An arginine on a helix of chorismate mutase from Negativicutes marks this site, beside a hydrophobic patch spanning that helix and a nearby strand. The binder is a nanobody. All structures and changes in binding described here are computed predictions, with nothing measured at the bench.

Target sequence: MRGIRGAITVEKDTKDEIFQAVKLMVMGMCRTNKIDPSDIGAAIFSATPDLKSAFPAAGARFLKGFDAVPLFDTLEPEIENSLPRCIRALLLVDTDKPQSEIRHIYLGGAISLRPDLQVEE

Starting nanobody: DVQLVESGGGLVQAGGSLRLSCAASGFTTDFSISYWGRQAPGKGREWVSGIVGDDSVTAYASSVKGRFTISRDNAKNTLYLQMNNLKPEDTALYYCARLGVSPRGVIYWGQGTQVTVSS

In silico complex, binder last:
Amino acid sequence: MRGIRGAITVEKDTKDEIFQAVKLMVMGMCRTNKIDPSDIGAAIFSATPDLKSAFPAAGARFLKGFDAVPLFDTLEPEIENSLPRCIRALLLVDTDKPQSEIRHIYLGGAISLRPDLQVEE
Amino acid sequence: DVQLVESGGGLVQAGGSLRLSCAASGFTTDFSISYWGRQAPGKGREWVSGIVGDDSVTAYASSVKGRFTISRDNAKNTLYLQMNNLKPEDTALYYCARLGVSPRGVIYWGQGTQVTVSS
Repeated sequence: MRGIRGAITVEKDTKDEIFQAVKLMVMGMCRTNKIDPSDIGAAIFSATPDLKSAFPAAGARFLKGFDAVPLFDTLEPEIENSLPRCIRALLLVDTDKPQSEIRHIYLGGAISLRPDLQVEE
Repeated sequence: DVQLVESGGGLVQAGGSLRLSCAASGFTTDFSISYWGRQAPGKGREWVSGIVGDDSVTAYASSVKGRFTISRDNAKNTLYLQMNNLKPEDTALYYCARLGVSPRGVIYWGQGTQVTVSS
């Protein structure tokens, strides 16, 4: 079992924005690591408290192959000066890859969480 | 090495259209995610639209959905953003970004192309 992490920000607190962001983030996590949804044991989401319009997990329910994937929503801790309007995910997956070969996904404003993953100019 | 070069930006009146292009060179691997982001003055980077893999899974920020269309031409290794019905609030520096499935999973960025929408 390995863990894949993702994070993405949204411009505003709306159901459609949250669902589009989750779709991009989650499918990106799977494609980058070549994970079939049937090999996902659990998908755990968090959202910062400023996102109240939808559960992130509901955005993942409509993805092809996710009908049987256990989904769980959590509340992200409210920390002063932290990244706002941020959705995070943790996928627990079955794969032959060692944890060191797993690639995590950071999109939008969330790229500030892992600047080491950006190509230097 | 890998280079991403954006083009197609400029000054356009509200209601107008632009097509942005992002040509990639030096790539020897597939991309898992290709997307356009933007940065307006005094704001952080925000994703605008993304496309995942070869399956045409696409996503749009709600502010551009219905007006912008992301596409790509794999033979030319080029990502596009068709922007219609442009509004002054679309004014920003637009970046293409691509995440490789290569050993590190690093995000590659272009330098950006300026889009300015006047009333």

Numbering runs sequentially along each chain, without an antibody scheme. That arginine, target Arg31, initially meets binder Ser32, Val52 and Asp54, while the binder's Trp47 lies against target Ile8, Ala21 and Leu24. Each mutant is built from the running best and compared with it.

## Mutant 1: CDR1

Ser32→Tyr/Tyr35→Leu is predicted to weaken binding, so the starting design stays. Binder Ser32 touches target Arg31 and hydrogen-bonds to Thr32, whereas tyrosine finds no stable partner. Leucine at 35 keeps the contact with target Leu107. The visible loss is at position 32, but neither replacement is tested alone.

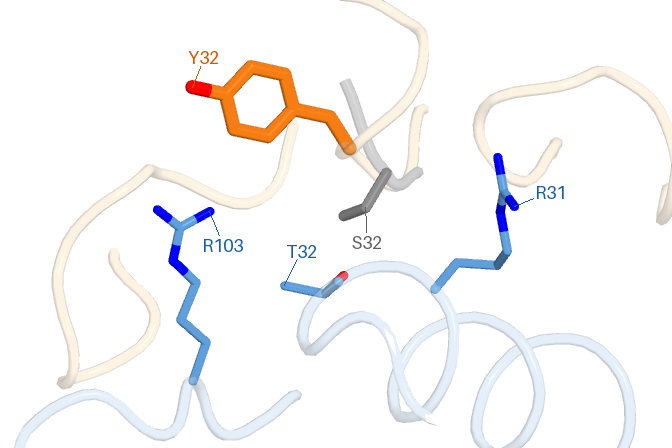
Ser32→Tyr is shown near target Arg31, Thr32 and Arg103, with the old side chain gray, the new one orange and target residues blue. Throughout, dashed lines are the polar contacts of just the one model drawn; only those that persist from model to model count as bonds in the text.

## Mutant 2: CDR3

Val106→Asn/Ile107→Thr is expected to help and becomes the running best. Position 106 gives up its packing against target Val119, and both new side chains only graze the target. Polar residues may suit this loosely engaged edge, though the contacts do not explain the gain.

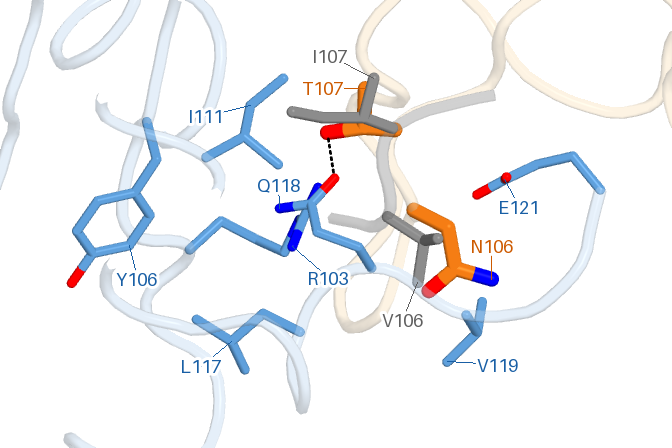
Val106→Asn/Ile107→Thr appears with target Arg103, Gln118 and Val119.

## Mutant 3: CDR2

For Val52→Lys, the predicted effect is strongly negative. Valine rests against target Met27 and Arg31, while the lysine mutant cannot be placed reliably. A long, positive side chain plausibly fits poorly beside that arginine.

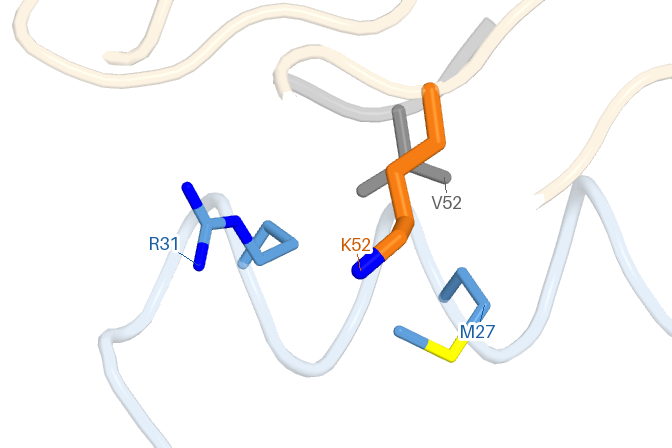
Val52→Lys is drawn with target Met27 and Arg31.

## Mutant 4: CDR2

Val52→Tyr is predicted to diminish binding sharply, and valine stays. Again no trustworthy arrangement of the complex emerges. Since tyrosine is uncharged, the two results suggest that room against the target helix is limited.

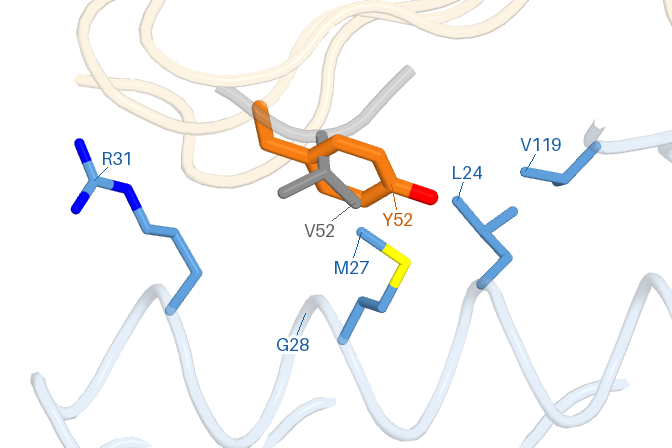
Val52→Tyr is shown with target Leu24, Met27, Gly28 and Arg31.

## Mutant 5: CDR1 and CDR2

Ile33→Leu/Tyr35→Arg/Asp54→Glu is expected to hurt and is dropped. Position 33 moves from target Gly28 to Leu24 and Leu107, and binder Leu99 trades target Ile105 for Thr32. Position 54 still only brushes target Arg31. Arginine at 35 brings a charge against hydrophobic target Leu107, one possible cost among these changes.

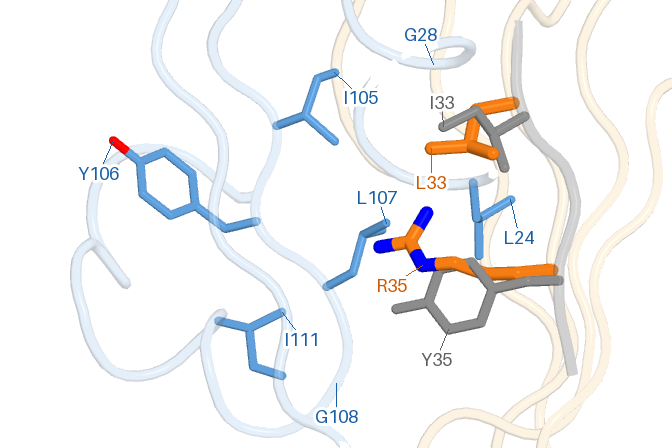
Ile33→Leu/Tyr35→Arg appears with target Leu24, Gly28 and Leu107.

## Mutant 6: CDR1 and CDR3

Ser32→Gly/Arg104→Gly/Asn106→Arg is predicted to boost binding, and all three replacements carry forward. Binder Arg106 hydrogen-bonds to the backbone of target Asp116 and lies against Val119, where asparagine made little contact. Binder Thr107 gains a backbone hydrogen bond with target Leu117, and binder Arg45 a salt bridge with target Glu120. The glycines hardly meet the target but may let the loops settle. No single replacement can take the credit.

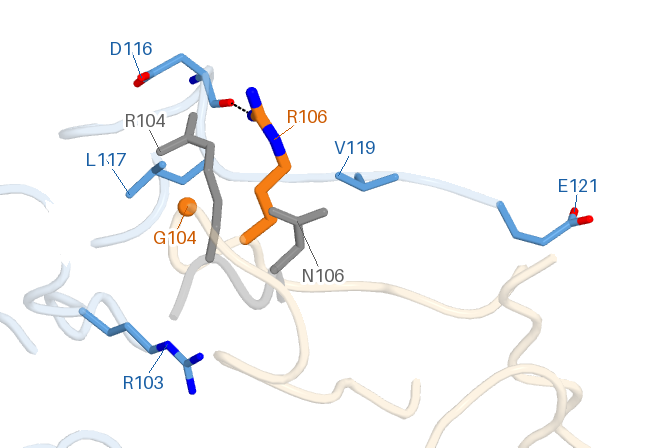
Arg104→Gly/Asn106→Arg is drawn with target Asp116, Leu117 and Val119.

## Mutant 7: CDR2

Val57→Tyr has a negative predicted effect and is set aside. The ring keeps valine's contact with target Met27 and also reaches Lys23, but the backbone of binder Thr58 loses its hydrogen bond to that lysine. The added packing apparently does not repay the disturbance.

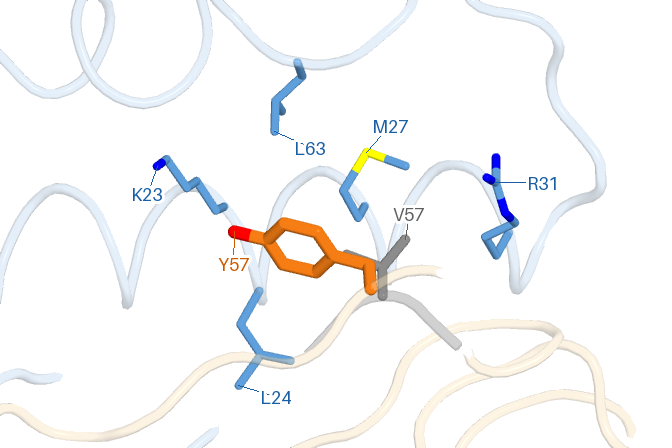
Val57→Tyr is shown with target Lys23 and Met27.

## Mutant 8: all three CDRs

Tyr35→Trp/Thr58→Glu/Arg106→Trp is predicted to weaken binding, leaving the running best unchanged. Position 35 still meets target Leu107, but position 58 loses its bond to target Lys23, and position 106 leaves target Asp116 and Val119 for Glu121. The whole nanobody shifts, so the cause is hard to assign.

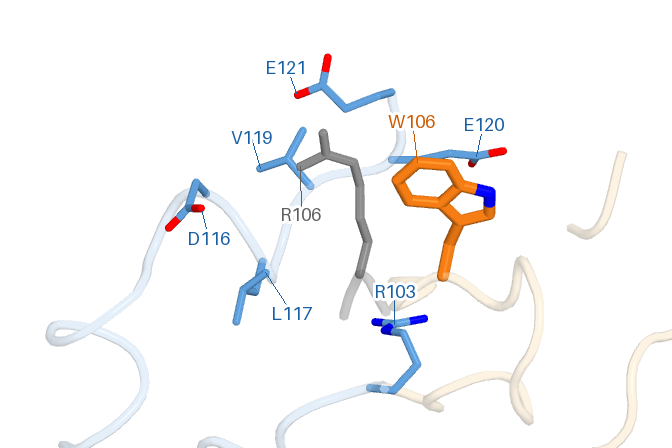
Arg106→Trp appears with target Asp116, Val119 and Glu121.

## Mutant 9: CDR3

Thr107→Leu is expected to hurt, so threonine remains. Its backbone pairs with those of target Leu117 and Val119. Leucine adds packing against target Ile111 but keeps only the Val119 bond, suggesting that backbone pairing matters more here than extra hydrophobic contact.

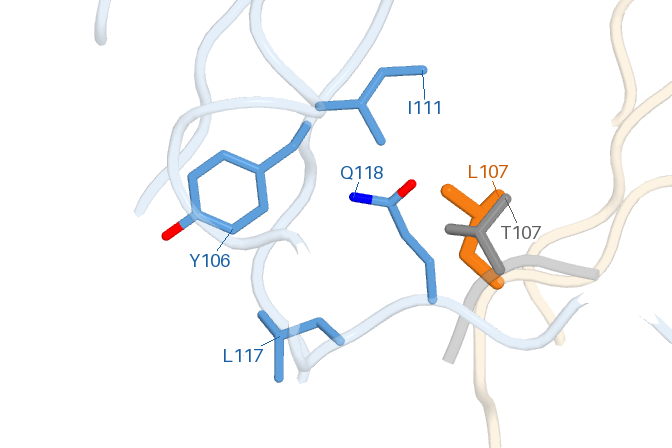
Thr107→Leu is drawn with target Ile111, Leu117 and Gln118.

## Mutant 10: CDR2

Gly53→Leu leaves predicted binding about the same and is not adopted. Glycine skims target Arg31, and leucine makes no lasting contact. Binder Asp30 gains a salt bridge with target Lys34 while binder Asp55 loses one with target Arg31, among other exchanges that may cancel out.

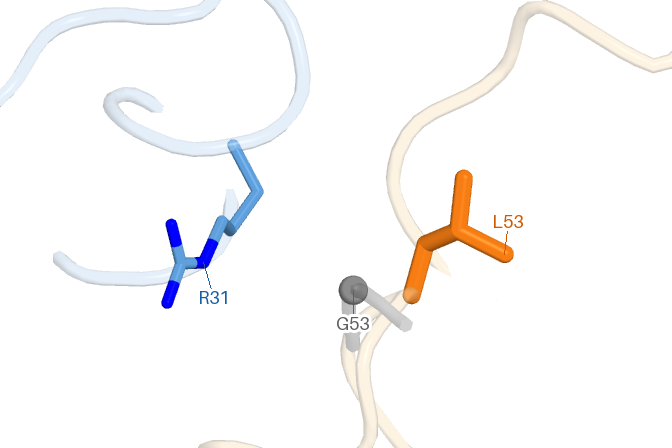
Gly53→Leu is shown with target Arg31.

## Mutant 11: CDR3

The predicted effect of Ser102→Asp is roughly neutral, and serine stays. A faint contact with target Arg103 becomes a hydrogen bond, but through the binder's backbone. The new charge forms no salt bridge, which may be why it adds little.

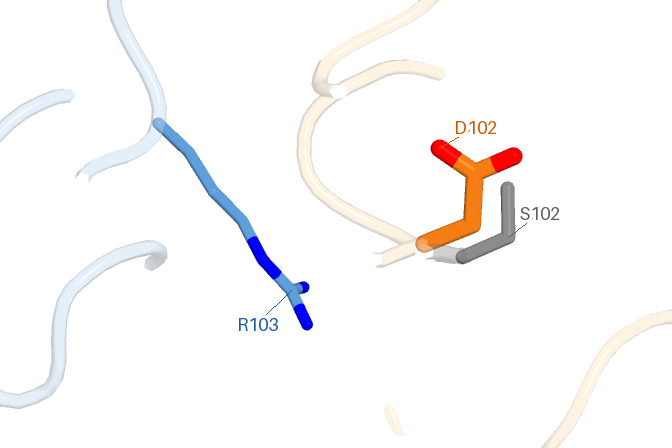
Ser102→Asp appears with target Arg103.

## Mutant 12: CDR3

Leu99→Val is predicted to strengthen binding and gives the new running best. Leucine meets target Ile105, while valine meets both Ile105 and Leu107, so the shorter, beta-branched side chain seems to sit better on this strand. Binder Asp30 also gains a salt bridge with target Lys34, and binder Ser102 settles against target Arg103.

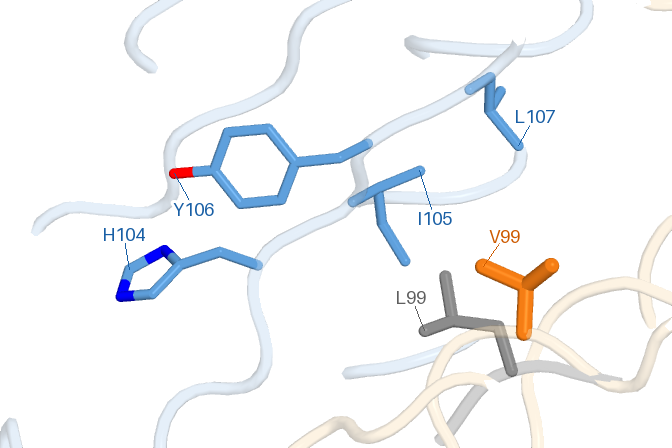
Leu99→Val is drawn with target Ile105 and Leu107.

## Mutant 13: CDR3

Ser102→Tyr is predicted to diminish binding and is discarded. Position 102 leaves target Arg103 for Thr32, Asn33, Lys97 and Glu101. Meanwhile binder Asp30 loses its salt bridges to target Lys34 and Arg103, which may outweigh the ring's new contacts.

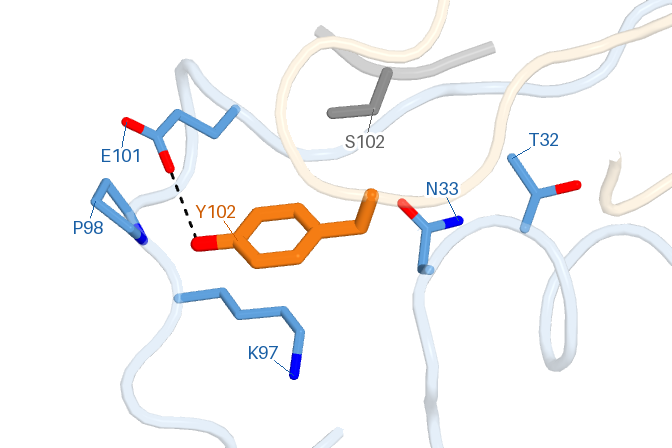
Ser102→Tyr is shown with target Thr32, Asn33, Lys97 and Glu101, with the old binder overlaid on the new pose.

## Mutant 14: CDR1

Gly32→Leu is expected to hurt badly, and glycine is kept. Leucine presses against target Thr32, which glycine only brushes, but binder Asp30 loses its salt bridge with target Lys34 and its backbone bond to Arg103. Bulk here probably displaces the loop, consistent with the earlier mutant carrying tyrosine.

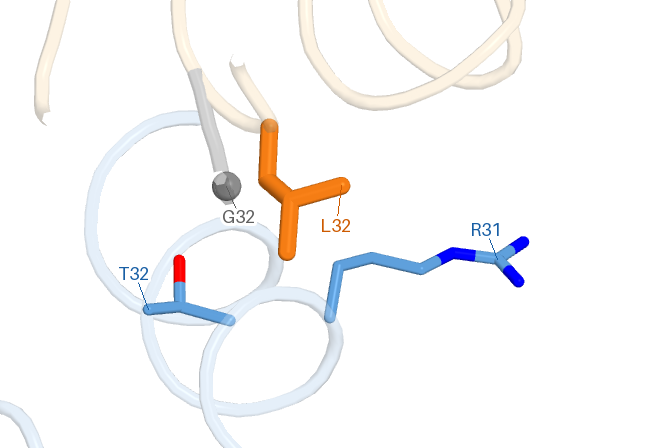
Gly32→Leu appears with target Arg31 and Thr32.

## Mutant 15: CDR2 and CDR3

With Asp54→Tyr/Thr58→Glu/Thr107→Ile, the predicted effect is strongly negative, and none is retained. Position 54 loses its faint contact with target Arg31, position 58 its bond to target Lys23, and position 107 its pairing with target Leu117 and Val119. The salt bridges of binder Asp30 also disappear. Any of these losses could contribute.

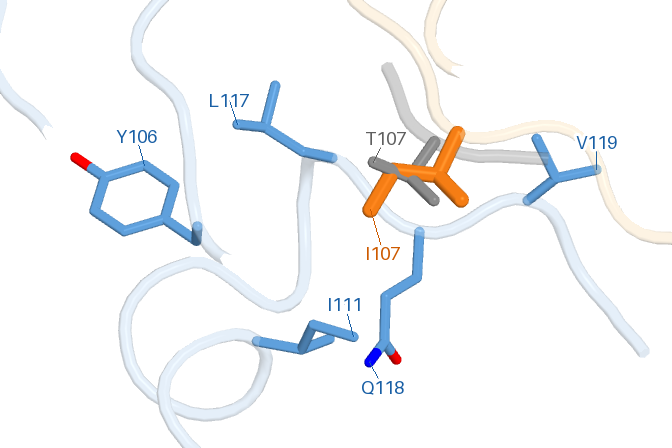
Thr107→Ile is drawn with target Leu117, Gln118 and Val119.

## Mutant 16: CDR1

Ile33→Tyr is predicted to weaken binding greatly, so isoleucine stays. It fits against target Gly28 and Leu107, whereas tyrosine meets Leu24 and Leu107. The nanobody moves, and binder Tyr35 comes off target Leu107. The ring is probably too large for this space between helix and strand.

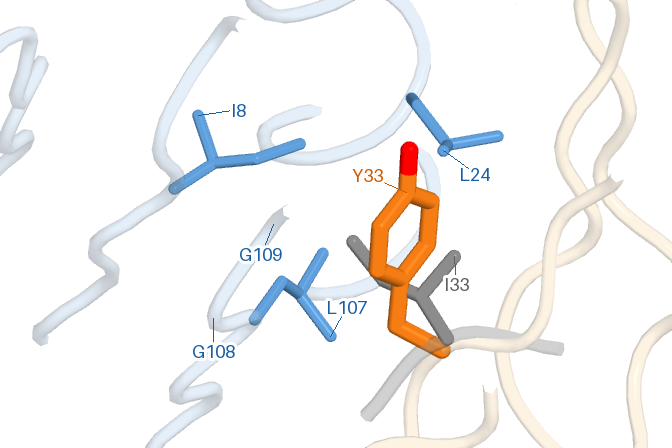
Ile33→Tyr is shown with target Leu24 and Leu107, with the old binder overlaid on the new pose.

## Mutant 17: CDR2 and CDR3

Gly53→Leu/Val99→Ala is expected to hurt, and the running best stands. Leucine at 53 again has no stable partner, while alanine scarcely reaches target Ile105 and Leu107. Because Gly53→Leu alone is about neutral in an earlier background, losing valine's packing is the likelier cause.

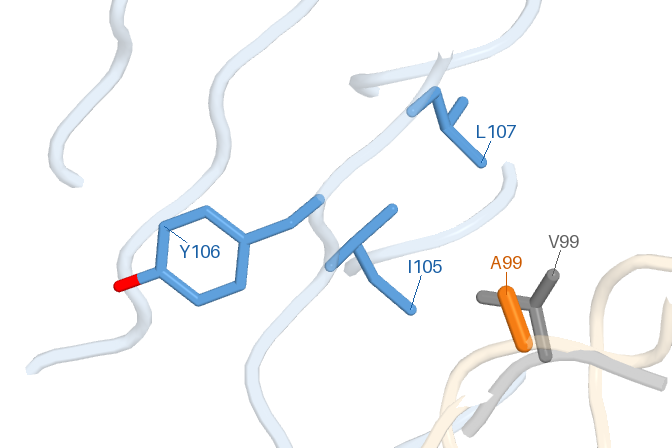
Val99→Ala appears with target Ile105 and Leu107.

## The resulting design

The overall best is mutant 12, which differs from the start by Ser32→Gly/Leu99→Val/Arg104→Gly/Val106→Arg/Ile107→Thr. It is predicted to bind far better than the starting nanobody, with a confidently modelled interface.

Final sequence: DVQLVESGGGLVQAGGSLRLSCAASGFTTDFGISYWGRQAPGKGREWVSGIVGDDSVTAYASSVKGRFTISRDNAKNTLYLQMNNLKPEDTALYYCARVGVSPGGRTYWGQGTQVTVSS

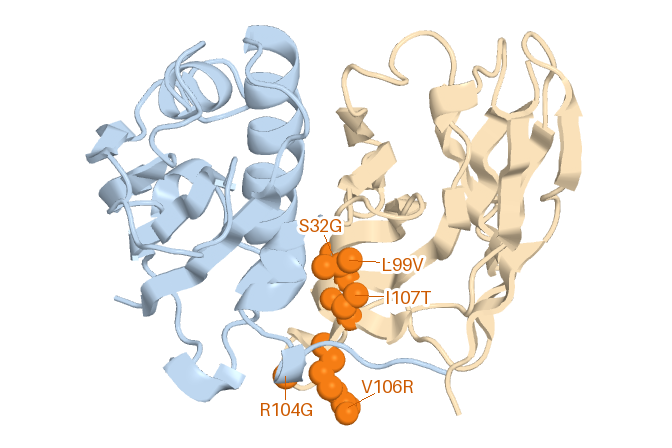
The final complex shows the target in pale blue and the binder in pale orange, with side chains that differ from the start as orange spheres.

## What the target wants

The predictions favor compact, branched hydrophobic side chains at the center: binder Ile33 against target Gly28 and Leu107, binder Val52 against target Met27, Gly28 and Arg31, and binder Val99 on target Ile105 and Leu107. The binder's Tyr35 and Trp47 extend this surface, though the first is never replaced alone and the second never at all.

At the edges, the favored design relies largely on polar and backbone contacts. Binder Thr107 pairs with target Leu117 and Val119, against which binder Arg106 also lies. The backbone of binder Thr58 bonds to target Lys23, and acidic binder Asp30 bridges target Lys34 and Arg103, with a small residue nearby at binder position 32.

The predictions argue against larger side chains at binder positions 32, 33, 52 and 57, tyrosine at 102, leucine at 107 and probably alanine at 99. Glutamate at 58 and isoleucine at 107 are also suspect, although tested only in combination. Extra packing tends to be a poor trade when it displaces existing hydrogen bonds or salt bridges.